Tuning a nanobody against a helix-turn-helix transcriptional regulator

A proline near the start of a helix sat at the centre of the modelled site on this target, a helix-turn-helix transcriptional regulator from Actinomycetes. The structures and outcomes described here all came from prediction, and no binding was measured.

Target sequence: MPSGPRSTGPEPVTDVHDADHRAAPVPLPPEQVMTAAGGLLRALSAPLRIGIVLQLREGPRCVHELVDALGVTQPLVSQHLRVLKSSGVVSSHRQGREMRYELLDGHLLNIVEAAVGHAEEQ

Starting nanobody: EVQLVESGGGLVQPGGSLTLSCAASGFTSSIYVMAWYRQAPGKKRELVAYIISDGSTDYMKSVKGRFTISRDNAKNSVYLQMNSLRAEDTAVYYCAAETPDTFWPYWGQGTLVTVSS

Computed backbone of the complex, before any changes:
Amino acid sequence: MPSGPRSTGPEPVTDVHDADHRAAPVPLPPEQVMTAAGGLLRALSAPLRIGIVLQLREGPRCVHELVDALGVTQPLVSQHLRVLKSSGVVSSHRQGREMRYELLDGHLLNIVEAAVGHAEEQ
Amino acid sequence: EVQLVESGGGLVQPGGSLTLSCAASGFTSSIYVMAWYRQAPGKKRELVAYIISDGSTDYMKSVKGRFTISRDNAKNSVYLQMNSLRAEDTAVYYCAAETPDTFWPYWGQGTLVTVSS
Repeated sequence: MPSGPRSTGPEPVTDVHDADHRAAPVPLPPEQVMTAAGGLLRALSAPLRIGIVLQLREGPRCVHELVDALGVTQPLVSQHLRVLKSSGVVSSHRQGREMRYELLDGHLLNIVEAAVGHAEEQ
Repeated sequence: EVQLVESGGGLVQPGGSLTLSCAASGFTSSIYVMAWYRQAPGKKRELVAYIISDGSTDYMKSVKGRFTISRDNAKNSVYLQMNSLRAEDTAVYYCAAETPDTFWPYWGQGTLVTVSS
């Protein structure tokens, strides 16, 4: 039977209470999952992109509805929508003459709302 | 410190022309969109025209063909050539600049344009 994890170089001297208080390492998800999560958080880091996600809470919206709600120009909203789409936060579909955008899945709103709620407590 | 300073407003007769200028300073990143808005007394501020860093423009319907927006990236300046002015063009005109890094546009203090006989 192979021995358990080999003892590596000197650990600090420990006594019984140090062994009782040592926290076990938490297993990590695969590297690609951590990389994707980091990319998602970067996509959500801009204030305007937070605003766009919040405007999509109640369902799909077109670009000019977002422009009206956010008070910035259409080129800027469209630029941020491209970032959100390429990052997997929103999807788009054509409805009539307009492109409509919606959150790709529901937990994205939860992430944004938690960040906003945290900021409101400060 | 970011600043937008408008100039060129004034009193003009219907059918006349004015050129508005806006100089931007203090920006540390590229300005993606430069725009002119206007606000008449008792009305909401409305977008008049914008110009993107690549030179693309757009205009509100009532000014198309009469107004021309342009920008000078070397001077960080935007201009609004206003021709064939009408009484309904009377408003305070505001310069705005948008960068990808912030939520709110940066605003100038406004310059008054009065079109009156």

Residues are numbered sequentially along each chain, not by an antibody scheme. In the starting model, the binder's Tyr32 and Val33 (CDR1) and Tyr50 and Ile52 (CDR2) surrounded that proline, Pro75. CDR3 lay across the target's preceding loop, at Val72 and Thr73, and reached Pro47 and Leu48 on another helix. Each trial made one substitution in the best design so far, the incumbent.

The first trial, V33I, lengthened a CDR1 side chain that rested on the target's Thr73 and Pro75. The binder was predicted to grip more loosely than the incumbent. No reliable pose emerged, but the result suggested little room for an extra carbon.

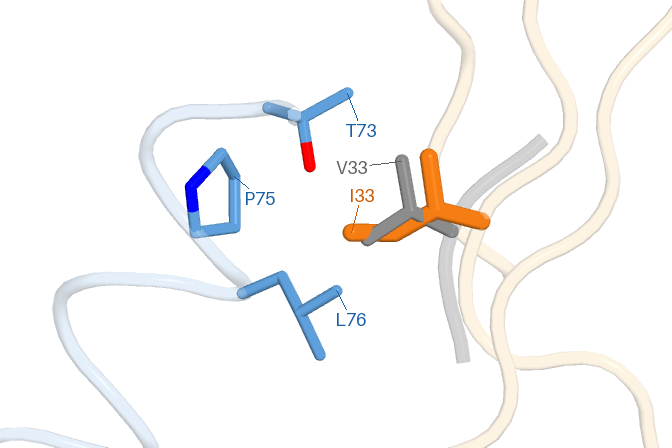
V33I beside target Thr73, Pro75 and Leu76, with the old side chain gray, the new one orange and the target's residues blue. These views use one predicted model apiece and draw its polar contacts as dashes; a bond that most other predictions lack is treated as absent in the text.

T99N changed a CDR3 threonine that only grazed the target's Leu76. In the model, it left complex formation about as favorable as before. Asn99 was just as peripheral, which probably explained the indifference, and the threonine stayed.

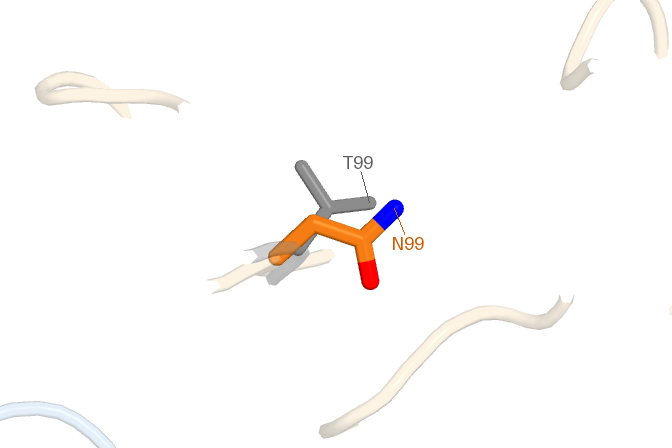
T99N, with no target residue near enough to draw.

V33K put a long, charged side chain in place of the valine against target Thr73 and Pro75. Predicted affinity fell sharply, and the binder could not be placed with confidence. Lysine presumably brought both too much length and a charge that was costly to bury.

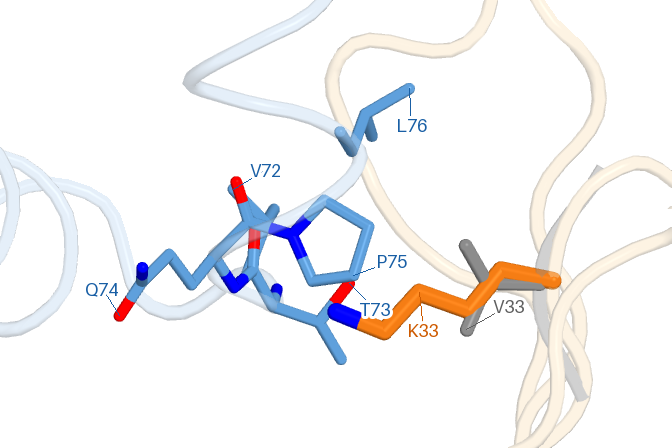
V33K laid onto the incumbent's pose, with target residues Val72 through Leu76.

E98G removed a CDR3 glutamate that lay against target Val72, Thr73 and Leu76 and hydrogen-bonded to both the backbone and side chain of Thr73. Computed binding was far looser, with no dependable pose. Glycine could supply neither the packing nor those bonds, and it may also have made the loop floppier.

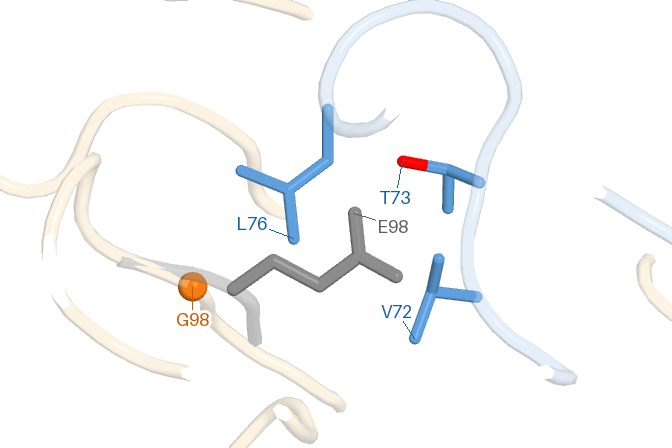
E98G with target Val72, Thr73 and Leu76.

F103M replaced the CDR3 ring that covered target Pro47, Leu48 and Leu70. The binder was expected to hold on about as tightly as the incumbent. Met103 kept Pro47 and Leu48 but lost Leu70, so a flexible hydrophobic side chain seemed adequate for this patch. The substitution was not adopted.

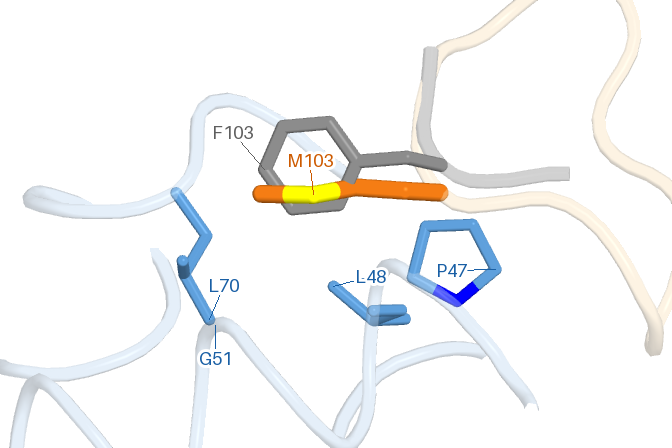
F103M with target Pro47, Leu48, Gly51 and Leu70.

V33N offered target Thr73 and Pro75 a small amide in place of valine. The model strongly disfavored complex formation and gave no trustworthy pose. Since asparagine is close to valine in size, the position probably needed valine's nonpolar surface or branched shape as well as its compactness.

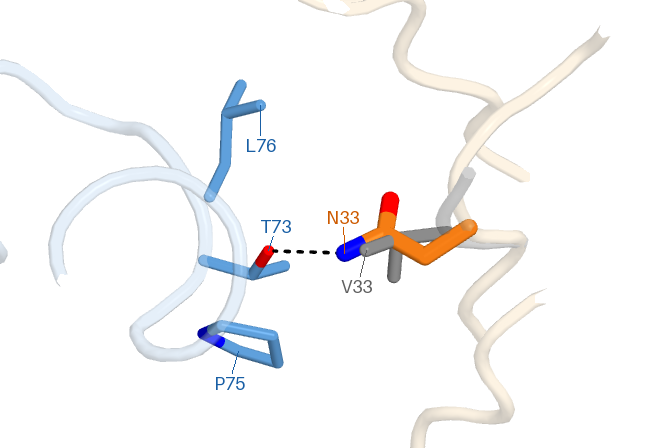
V33N with target Thr73, Pro75 and Leu76.

I52Y introduced an aromatic ring where the CDR2 isoleucine met the target's Pro75. Computed affinity dropped steeply. The pose was too uncertain to read, though tyrosine may have crowded the other side chains around the proline.

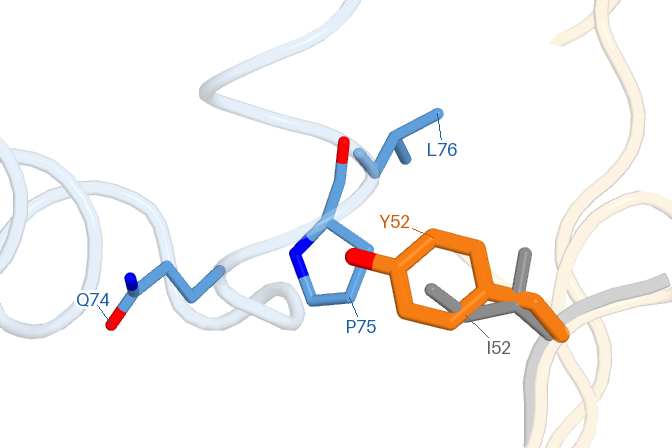
I52Y laid onto the incumbent's pose, with target Gln74, Pro75 and Leu76.

I52V trimmed one carbon from the same isoleucine on target Pro75. It produced tighter predicted binding, and this design became the incumbent. Val52 still touched Pro75, so the gain involved no new partner; the shorter side chain perhaps let the proline settle more comfortably.

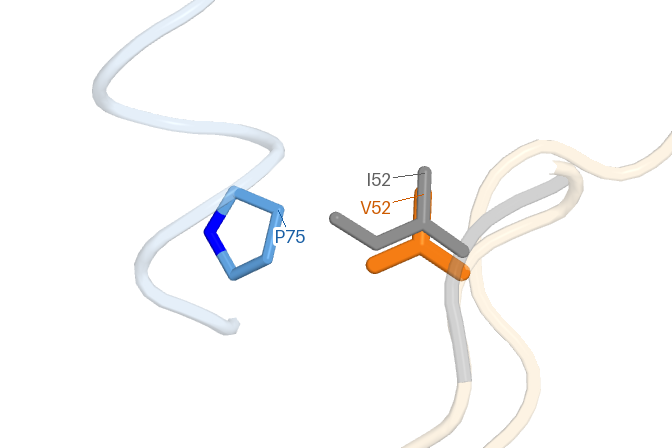
I52V with target Pro75.

V33I was then tried with Val52 in place, a background in which the binder's Val33 touched only the target's Thr73. The modelled grip was again looser than the incumbent's. Ile33 reached Thr73, Pro75 and Leu76, but that wider reach may have reflected crowding more than a good fit.

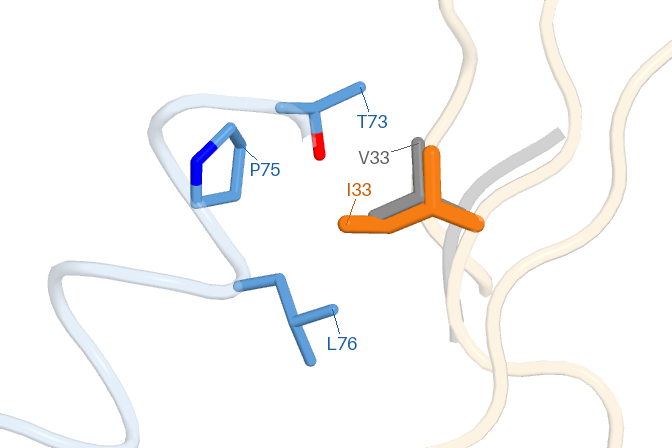
V33I in the Val52 background, with target Thr73, Pro75 and Leu76.

E98W exchanged the glutamate bonded to target Thr73 for a large aromatic residue. It was predicted to disfavor complex formation. Trp98 still lay against Val72, Thr73 and Leu76, but the hydrogen bonds were gone, and the binder's Tyr32, Val33 and Pro105 lost touch with Pro75, Thr73 and Val72, respectively. Bulk apparently could not replace the polar anchor and disturbed its neighbours.

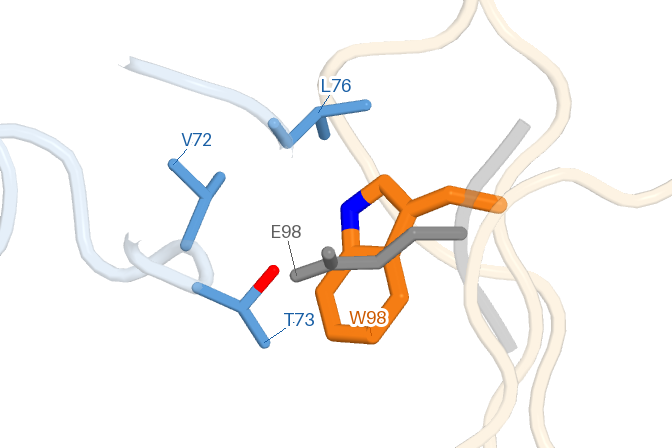
E98W with target Val72, Thr73 and Leu76.

Y50L replaced the CDR2 tyrosine lying over target Thr73 and Pro75. Predicted affinity held about steady, and the incumbent stood. Leu50 kept both contacts, suggesting that the ring was dispensable. Elsewhere, the binder's Tyr32 gained a hydrogen bond to target Arg82, while its Val33 parted from Thr73.

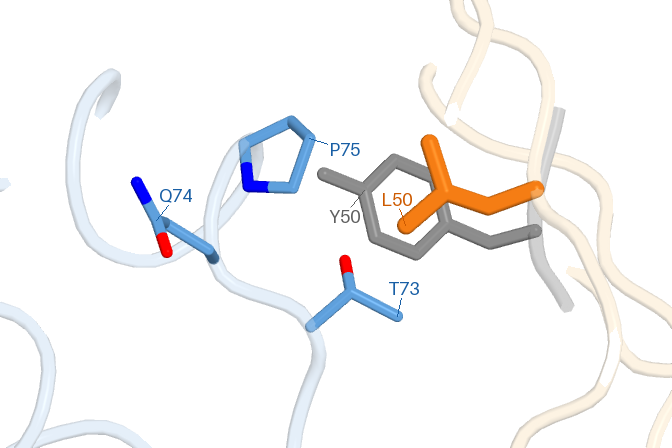
Y50L with target Thr73, Gln74 and Pro75.

V52L enlarged the valine on target Pro75 and moved its branch point outward. Modelled binding was looser than the incumbent's, although Leu52 still met the proline. With isoleucine, leucine and tyrosine all behind valine, limited space was the simplest reading.

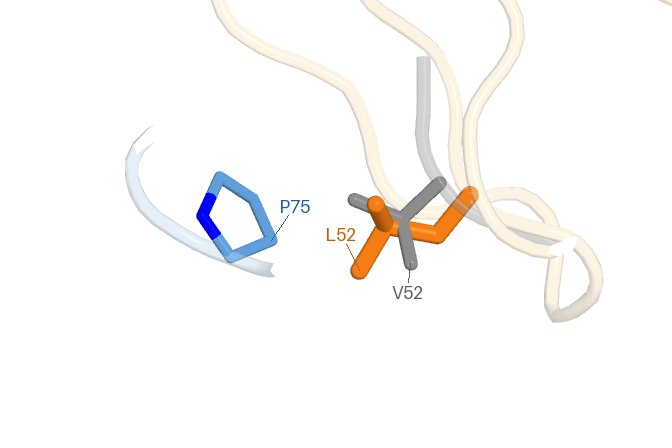
V52L with target Pro75.

E98R reversed the charge of the glutamate that spanned target Val72, Thr73 and Leu76. The binder was predicted to hold on far more weakly and had no well-defined pose. Arginine's side chain donates hydrogen bonds where glutamate's accepts them, so it was probably a poor partner for Thr73.

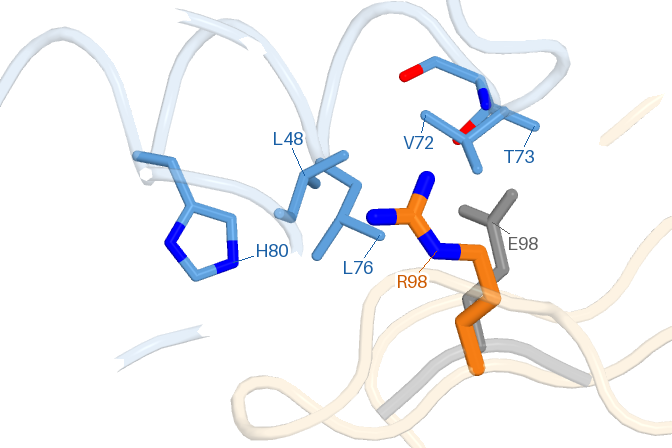
E98R laid onto the incumbent's pose, with target Leu48, Val72, Thr73, Leu76 and His80.

P100I replaced a CDR3 proline that brushed target Leu76, Gln79 and His80. It favored complex formation in the model and joined Val52 in the incumbent. The backbone of Ile100 hydrogen-bonded to His80, while the binder's Phe103 let go of target Leu70. Removing proline frees a backbone NH and relaxes the loop's geometry, either of which could have allowed the new bond.

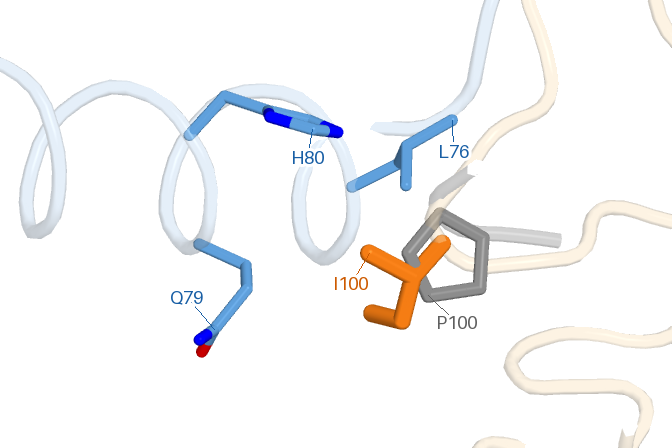
P100I with target Leu76, Gln79 and His80.

S29F placed a large hydrophobic ring at a CDR1 serine that had no consistent contact with the target. Predicted affinity went down sharply. Phe29 found no stable partner either, but the interface shifted: the binder's Tyr32 lost target Pro75 and Leu76, and Ile100 lost its bond to His80. New contacts from binder Leu47, Ile100 and Trp104 to target Thr73, Gln79 and Pro47, respectively, did not compensate. The ring may have acted indirectly by reshaping CDR1.

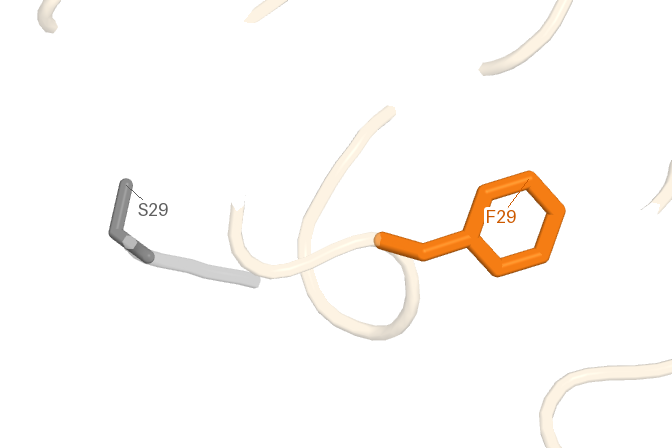
S29F, with the old binder laid onto the new pose and no target residue close enough to draw.

T99N was repeated, now next to Ile100, with the threonine still only skimming target Leu76. This time computed binding was looser. Asn99 remained marginal, and the binder's Phe103 gained target Leu70 and Val72, so the contacts did not explain the loss. The substitution's effect seemed to depend on the surrounding sequence.

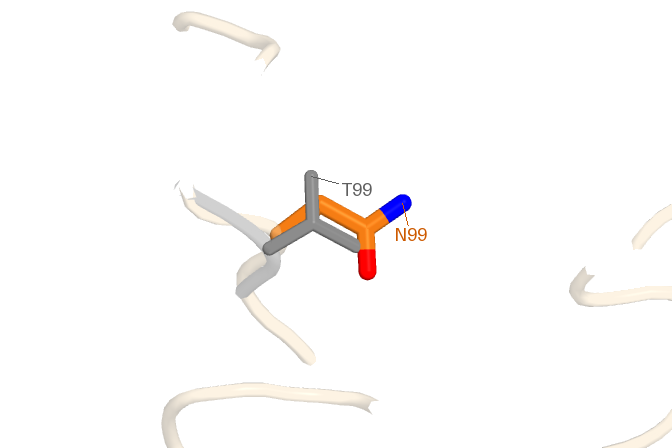
T99N in the Val52 and Ile100 background, with no target residue near enough to draw.

E98K put an amine in place of the carboxylate bonded to target Thr73. The expected grip was far weaker than the incumbent's, and no convincing pose was found. As with arginine, a positive side chain presumably could not take over glutamate's role as an acceptor.

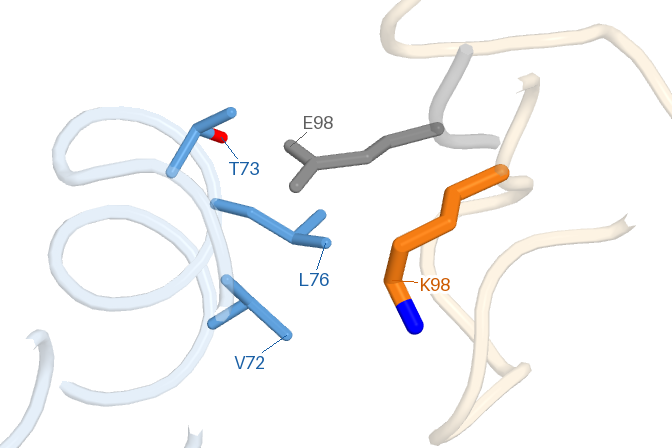
E98K with target Val72, Thr73 and Leu76.

T99S removed a methyl group from the threonine at the edge of target Leu76. The model disfavored complex formation. Ser99 still grazed Leu76, and the binder's Phe103 regained target Leu70, neither of which accounted for the decline. Threonine's branching may have helped shape CDR3 once the adjacent proline was gone, which would also fit both asparagine results.

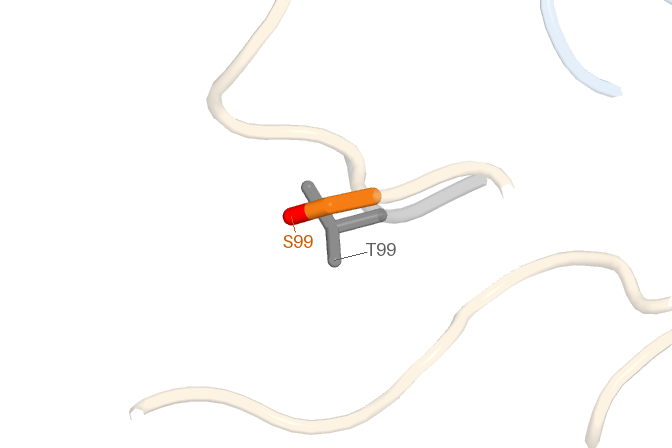
T99S, with no target residue close enough to be shown.

The best design overall carried I52V+P100I. It was predicted to bind far better than the starting nanobody, although confidence in its modelled interface was only moderate.

Final nanobody: EVQLVESGGGLVQPGGSLTLSCAASGFTSSIYVMAWYRQAPGKKRELVAYIVSDGSTDYMKSVKGRFTISRDNAKNSVYLQMNSLRAEDTAVYYCAAETIDTFWPYWGQGTLVTVSS

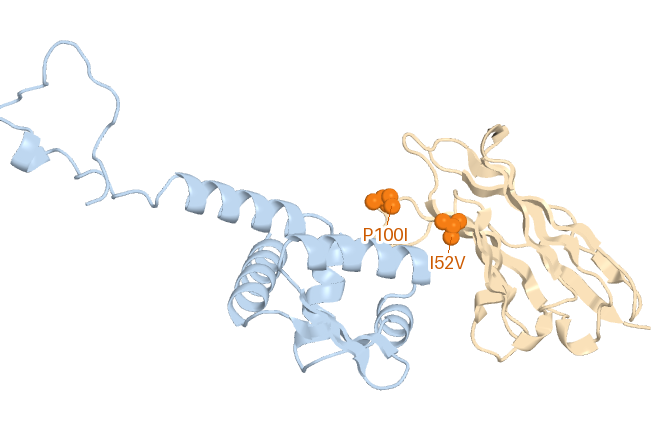
The final complex, with the target pale blue, the binder pale orange and the side chains of Val52 and Ile100 as orange spheres.

Taken together, the predictions favored a binder that fitted closely around the target's Pro75 and hydrogen-bonded to its Thr73. Compact, nonpolar valines were preferred at binder positions 33 and 52, alongside Tyr32 and either tyrosine or leucine at 50. Glu98 supplied the anchor to Thr73, and isoleucine in place of proline at 100 came with a backbone bond to target His80, best supported by threonine at 99. Phenylalanine or methionine at 103 covered target Pro47 and Leu48, while Pro105 rested on target Val72. The predictions argued against larger or polar residues at 33, anything bulkier than valine at 52, an aromatic ring at 29, and losing the carboxylate at 98, especially to glycine or a positive charge.